# Tuning a minibinder against a thiolase subunit

The target is the alpha subunit of 2-amino-4-ketopentanoate thiolase, from an unidentified prokaryote. The binding site combines a helix near its C-terminus, the loop leading into that helix, and neighboring strands.

Target sequence: MSEKCKKDDWVEIHYVVLEARERTGDIPEDTRKVPLECWIKGWAEKEGTVGEEVTIRTPANRYVKGTLTRINPEYTHTFGPCASELSAIGQELRATLKEGK

The starting binder has 92 residues and four helices: SMLKERAELMINHVENNIANPQTPDNYKAAYRDMISALQELKANPVERIIKRFSRRMISFLERLIAEGKGMSPEMKRKYRNNIREYRDVLAQ

Structure prediction before any mutation:
Amino acid sequence: MSEKCKKDDWVEIHYVVLEARERTGDIPEDTRKVPLECWIKGWAEKEGTVGEEVTIRTPANRYVKGTLTRINPEYTHTFGPCASELSAIGQELRATLKEGK
Amino acid sequence: SMLKERAELMINHVENNIANPQTPDNYKAAYRDMISALQELKANPVERIIKRFSRRMISFLERLIAEGKGMSPEMKRKYRNNIREYRDVLAQ
Repeated sequence: MSEKCKKDDWVEIHYVVLEARERTGDIPEDTRKVPLECWIKGWAEKEGTVGEEVTIRTPANRYVKGTLTRINPEYTHTFGPCASELSAIGQELRATLKEGK
Repeated sequence: SMLKERAELMINHVENNIANPQTPDNYKAAYRDMISALQELKANPVERIIKRFSRRMISFLERLIAEGKGMSPEMKRKYRNNIREYRDVLAQ
């Protein structure tokens, strides 16, 4: 049974900002390609079904479309930074320090 | 290199946390510090700034784990992994 949200439910969506993928040159610097993904929480603009596209309004009053992943997620502490993006930043930092040596 | 783009995405994400009226005031201050750290990193990603950012990130994540009521064991594990990763940056 697919979960459904109602208008103004607190929800989480997922979207991809940069795909893992298309090369920008013949020899990529980075042999591991990590998409730039985002999980964002906000209030649903209309009824929607988990797994389908919805539009939300964020606390910063921005409208964002993405795939509905969770309805009524925990509000305060699950707003922390995205762990996979923190890992990606860490990889970049290690690489930068290595090159600077 | 995608460092600036990733830092900017994270800044936007943290801004939503600050704008959320249910976020406790003391966490809003920590989130503003994290934005400052990300902006500093984005502007000048040299060794001193990278290591300062890494120390600030570790402290921030340790606070979230210690004070994060309702945080799942899985999320705590992911943040502990992040802490290890940033300690590795400091060891460079």

Every structure and binding outcome here comes from computational prediction, and none has been measured. Each design adds mutations to the running best, which at first is the starting binder.

## Along the target helix

Binder R6 touches target L36, A88 and I89 and forms a salt bridge with target E85, while binder E47 rests on target L97. Will R6->V and E47->N let the binder engage the target more strongly?

Yes, predicted binding is stronger, and this becomes the running best. V6 keeps only target I89, and N47 stays on target L97. Farther along, binder N12 and H13 gain hydrogen bonds to target R62 and Y15, respectively. A nonpolar residue may suit position 6 well enough to offset the lost salt bridge, but either mutation could be responsible.

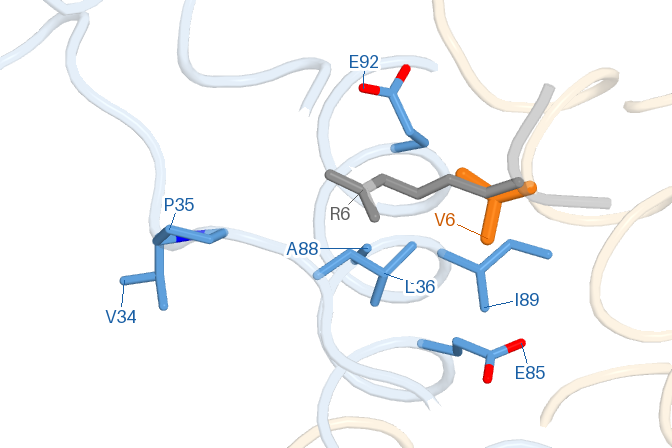
R6->V near target E85, A88 and I89, with the old side chain gray, the new one orange and target residues blue. Dashes in these pictures mark polar contacts in a single prediction; the text follows the consensus of the predictions, so the two can differ.

## Around the aromatic loop

Binder V14 touches target F79 and P81, binder T23 grazes target Y75, binder N47 meets target L97, and binder L64 lies against target T78 and F79. Does a design with V14->Y, T23->V, N47->V and L64->S enhance binding?

No, it reduces predicted binding and is set aside. Y14 meets target G80 and P81, V23 makes a backbone hydrogen bond to target Y75, and V47 keeps target L97. S64 stays against target F79 and hydrogen-bonds to the backbone of target T78. However, the recently gained bonds from binder N12 and H13 disappear. That loss, or thinner nonpolar cover at position 64, may explain the decline.

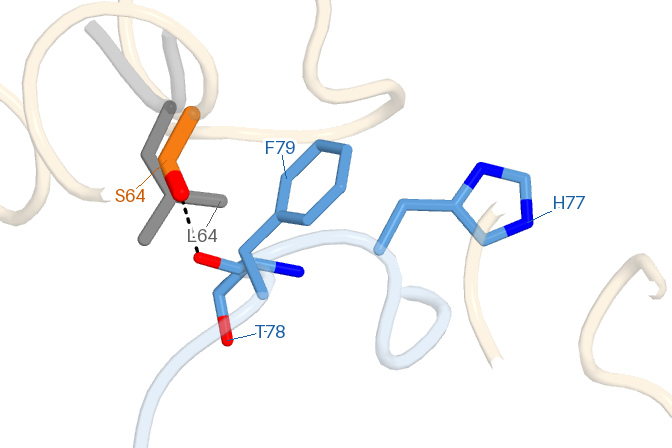
L64->S beside target H77, T78 and F79.

Binder Q22 sits against target Y75, and binder F60 against target F79. Do Q22->M and F60->W hurt or help?

They hurt badly in the prediction, and both are dropped. The binder can no longer be placed reliably, so there are no new contacts to interpret. The larger tryptophan may crowd the interface, though the methionine cannot be ruled out.

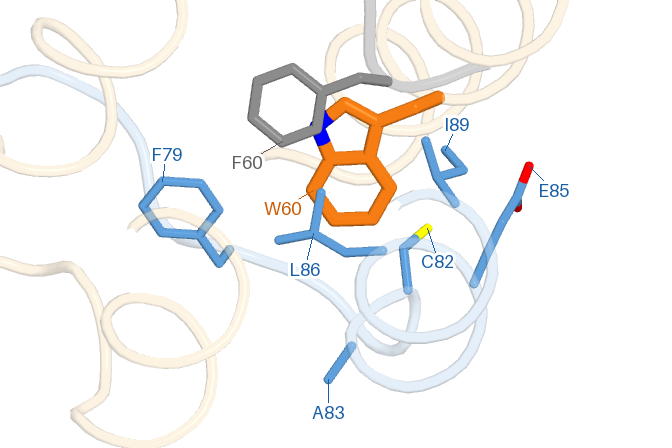
F60->W with target F79, C82 and L86, the old binder overlaid on the new pose.

Binder T23 only brushes target Y75. Should we expect T23->I to leave binding intact, or change it?

Predicted binding stays about the same, so the running best keeps threonine. I23 reaches target F79, while binder N12 loses its hold on target R62. The gains and losses may simply cancel.

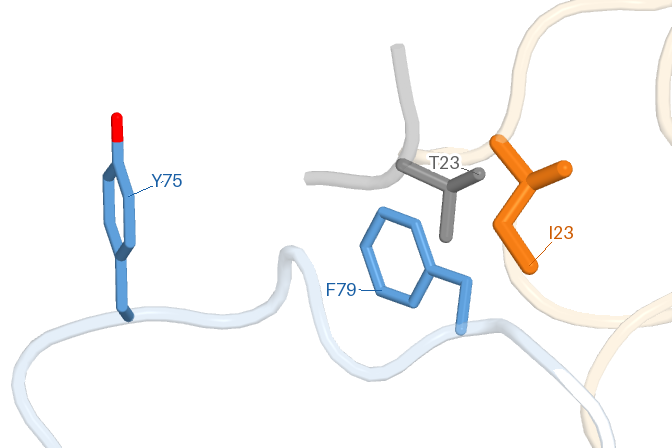
T23->I with target Y75 and F79.

## Where strands, loop and helix meet

Binder H13 hydrogen-bonds to target Y15 and E85 and touches target C38, I40 and P81. Binder Q22 leans on target Y75. Do H13->T and Q22->H cost us anything?

No, computed binding holds, though without a gain neither is kept. T13 retains only the bond to target E85, and H22 skims target Y75, T78 and F79. The broad contacts of binder H13 seem less essential than they look.

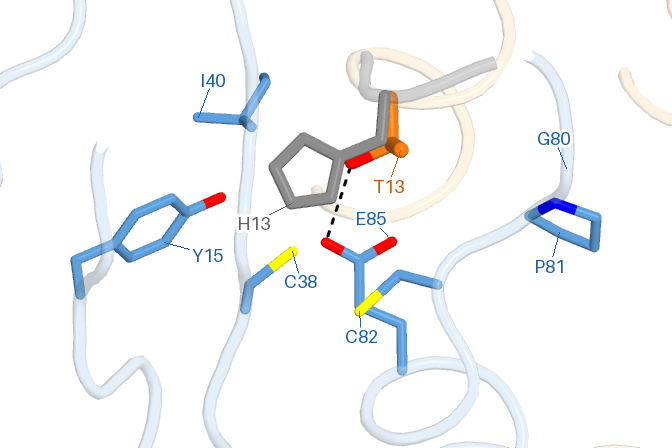
H13->T among target Y15, C38, I40, P81 and E85.

Binder M2 touches target E92, and binder M10 lies against target P81, E85 and I89. On the fourth helix, binder K78 meets target A83, and the binder's own E85 hydrogen-bonds to target S87. Will M2->D, M10->Y, K78->I and E85->Q strengthen the interaction?

No, predicted binding is far weaker, with no dependable placement of the binder, and the design is discarded. Aspartate might repel target E92, or tyrosine might be too bulky at position 10, but these effects cannot be separated.

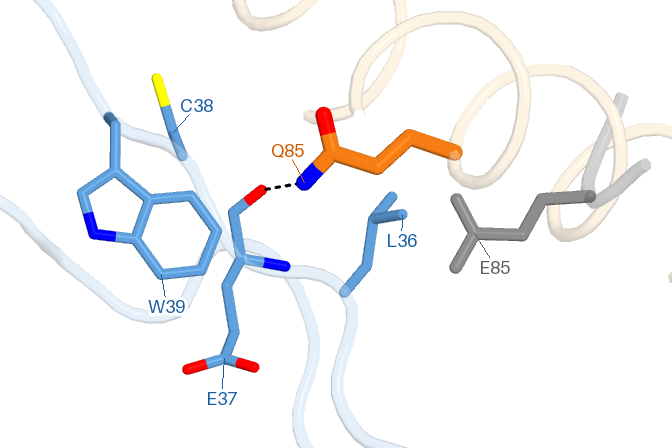
Binder E85->Q with target L36, E37, C38 and W39, the old binder overlaid on the new pose.

## The loop and its neighboring strands

Binder N17 hydrogen-bonds to the backbone of target T78 and F79. Binder M34 and L64 both touch target F79, with L64 also on target T78, and binder M71 grazes target H77. Does combining N17->L, M34->L, L64->M and M71->T enhance binding?

No, modelled binding falls, and the running best stands. L17 rests on target G80, while the other new side chains make only glancing contact with the loop. Leucine's side chain cannot replace asparagine's hydrogen bonds, which may contribute, as may the looser packing around target F79.

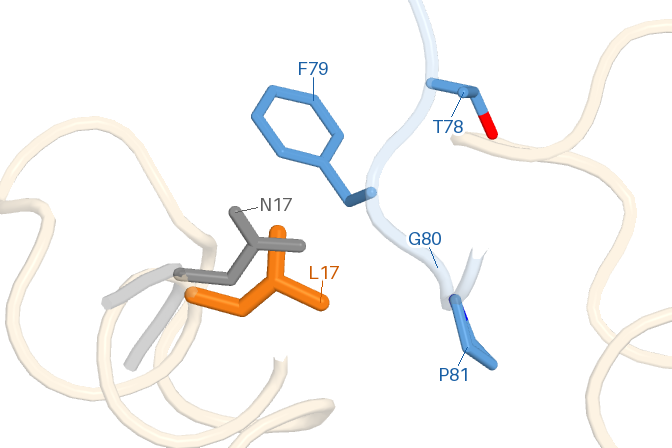
N17->L beside target T78, F79, G80 and P81.

Binder N20 touches target W10. Does N20->L hurt or help?

Neither, according to the prediction, so it is not carried forward. L20 keeps target W10 and adds target H77, but contacts slip elsewhere, including the bond from binder N12 to target R62. Nonpolar character alone appears insufficient here.

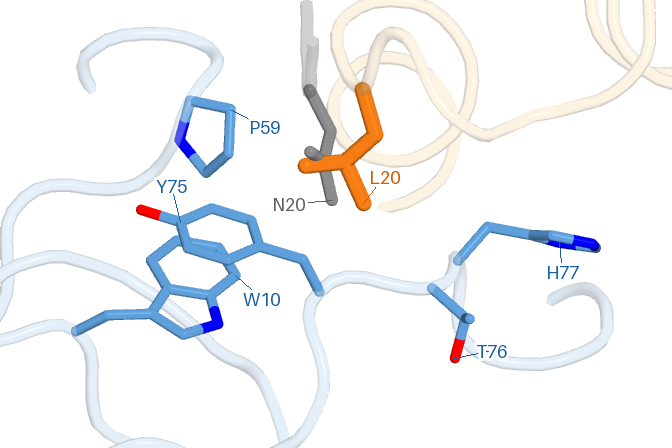
N20->L near target W10, P59 and H77.

Binder N16 hydrogen-bonds to target T58 and nestles against target T58 and P59. Should we expect N16->D to change binding?

Yes, predicted binding changes slightly for the better, making this the running best. D16 keeps those contacts and adds a hydrogen bond to the backbone of target A60 and a salt bridge with target R62. Aspartate has nearly the shape of asparagine, so it probably preserves the fit while complementing the arginine's positive charge.

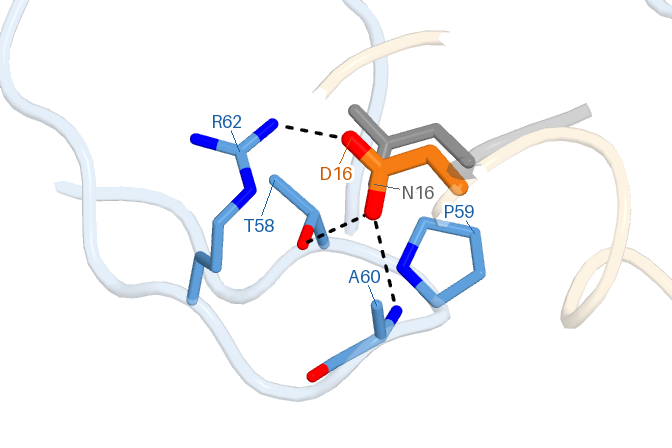
N16->D with target T58, P59, A60 and R62.

## Along the binder's first helix

In the running best, binder M2 touches target L18 and E92, and binder M10 touches target L86 and I89. Binder H13 lies on target C38 and I40 and hydrogen-bonds to target E85, while binder N20 now meets target P59. Do M2->N, M10->A, H13->E and N20->F cost us any binding?

No, the design gains predicted binding and becomes the running best. N2 stays on target L18 and makes a backbone hydrogen bond to target E92. A10 and E13 both touch target P81, and E13 bonds to the backbone of target C82, though it sits near the like charge of target E85. F20 spreads across target W10, P59, Y75, T76 and H77. Its ring may fill this aromatic patch better than leucine does, but no single mutation can take the credit.

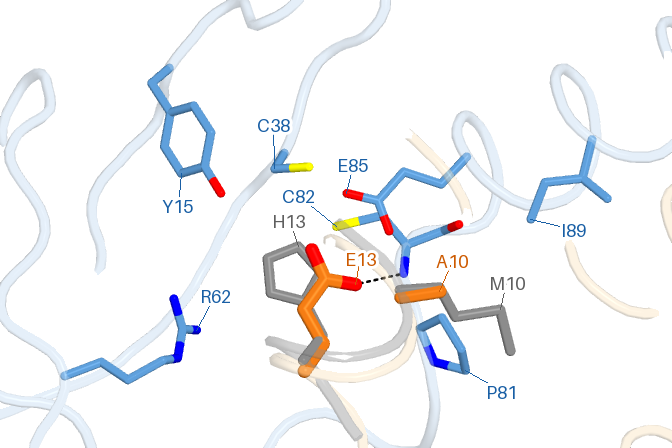
H13->E and M10->A near target P81, C82, E85 and I89.

## Beside target F79

Binder G68 makes only faint contact with target F79. Will G68->A give the binder a firmer grip?

No, the predicted grip is weaker, and glycine stays. A68 does settle against target F79, but binder E13 loses target P81 and binder N82 loses its bond to target S87. Glycine allows backbone angles that alanine disfavors, so the mutation may strain this binder loop and shift the interface.

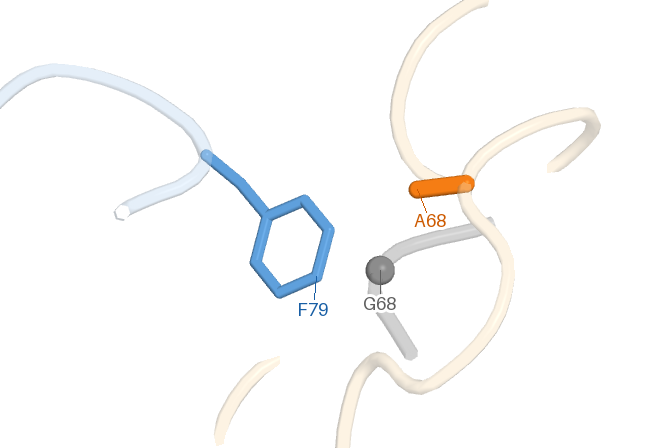
G68->A beside target F79.

Binder L64 now just skims target F79 and G80. Does L64->S on its own enhance binding?

No, predicted binding drops sharply, leaving no trustworthy arrangement of the complex, so leucine stays. Such light contacts do not explain so large a loss. Leucine may support the binder's own fold beside the target loop, a job for which small, polar serine is poorly suited.

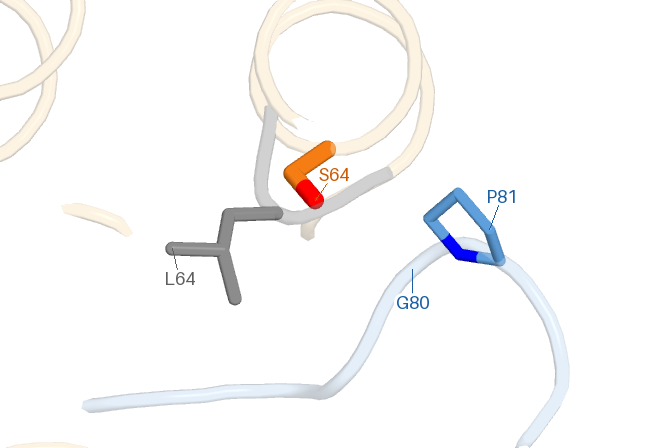
L64->S with target G80 and P81, the old binder overlaid on the new pose.

## The binder's first and fourth helices

Binder N17 hydrogen-bonds to the backbone of target T78 and G80, and binder A19 touches target P59 and A60. Binder E85 bonds to target S87, while binder Q92 lies on target L97 and K98 with a backbone hydrogen bond to target K101. Do N17->S, A19->V, E85->Q and Q92->W hurt or help?

Neither: computed binding is about level, and none is adopted. S17 bonds to the backbone of target H77, and V19 keeps alanine's partners. Q85 holds target S87 and adds target G90, while W92 extends its packing to target R94 and K101. The replacements may be tolerated because they largely preserve the old roles.

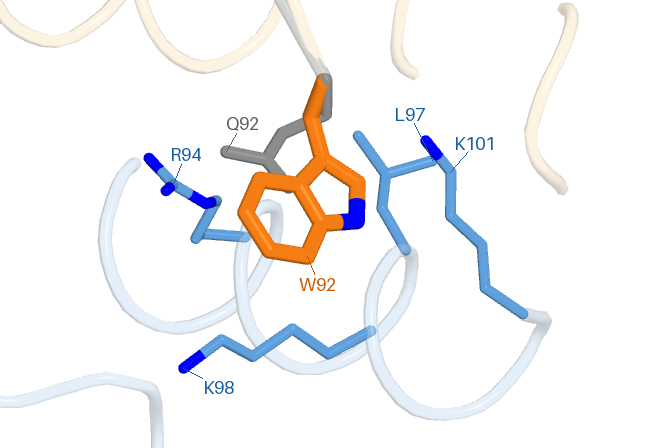
Q92->W among target R94, L97, K98 and K101.

Binder V6 touches target E85 and I89, binder V14 rests on target P81, and binder Y27 brushes target F79. Should we expect V6->L, V14->F and Y27->F to leave binding intact, or change it?

They change predicted binding for the better, and all are kept. L6 lies against target A88 and I89, F14 remains on target P81, and F27 grazes target H77. Larger nonpolar side chains at positions 6 and 14 may fill space more snugly, although the modest contact changes do not settle the cause.

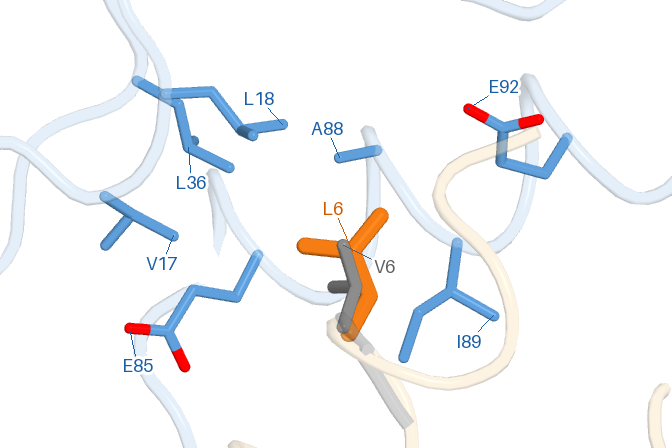
V6->L near target L36, E85, A88 and I89.

## What this target wants

That last design is the best overall, and is predicted to bind far better than the start. It carries M2->N, R6->L, M10->A, H13->E, V14->F, N16->D, N20->F, Y27->F and E47->N.

Final sequence: SNLKELAELAINEFEDNIAFPQTPDNFKAAYRDMISALQELKANPVNRIIKRFSRRMISFLERLIAEGKGMSPEMKRKYRNNIREYRDVLAQ

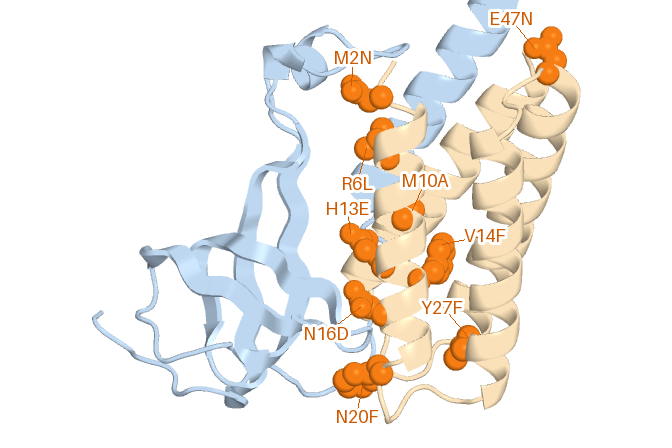
The final complex, with the target pale blue, the binder pale orange and side chains that differ from the start as orange spheres.

The predictions favor nonpolar cover along the target helix. Binder L6 meets target A88 and I89, while binder L3, L41, I50, F53, M57, Y86 and V89 collectively cover target L86, L93 and L97. Binder N82 and E85 add hydrogen bonds to target S87. Of these positions, only 6 and 85 are varied here, so the case for the rest is structural.

Near the loop and strands, the predictions favor aspartate at binder position 16, facing target R62, a slight gain but the only one traced to a single mutation. They also favor designs with phenylalanine at binder position 14 against target P81, phenylalanine at 20 in the patch around target W10 and Y75, and a hydrogen-bonding side chain at 17, though that evidence comes from grouped mutations.

The clearest things to avoid are serine in place of binder L64 and alanine in place of binder G68. Tyrosine at binder position 10 and tryptophan at 60 are also suspect, although neither is tested alone. Extra contacts do not reliably improve predicted binding, and a residue that hardly reaches the target can still be worth keeping.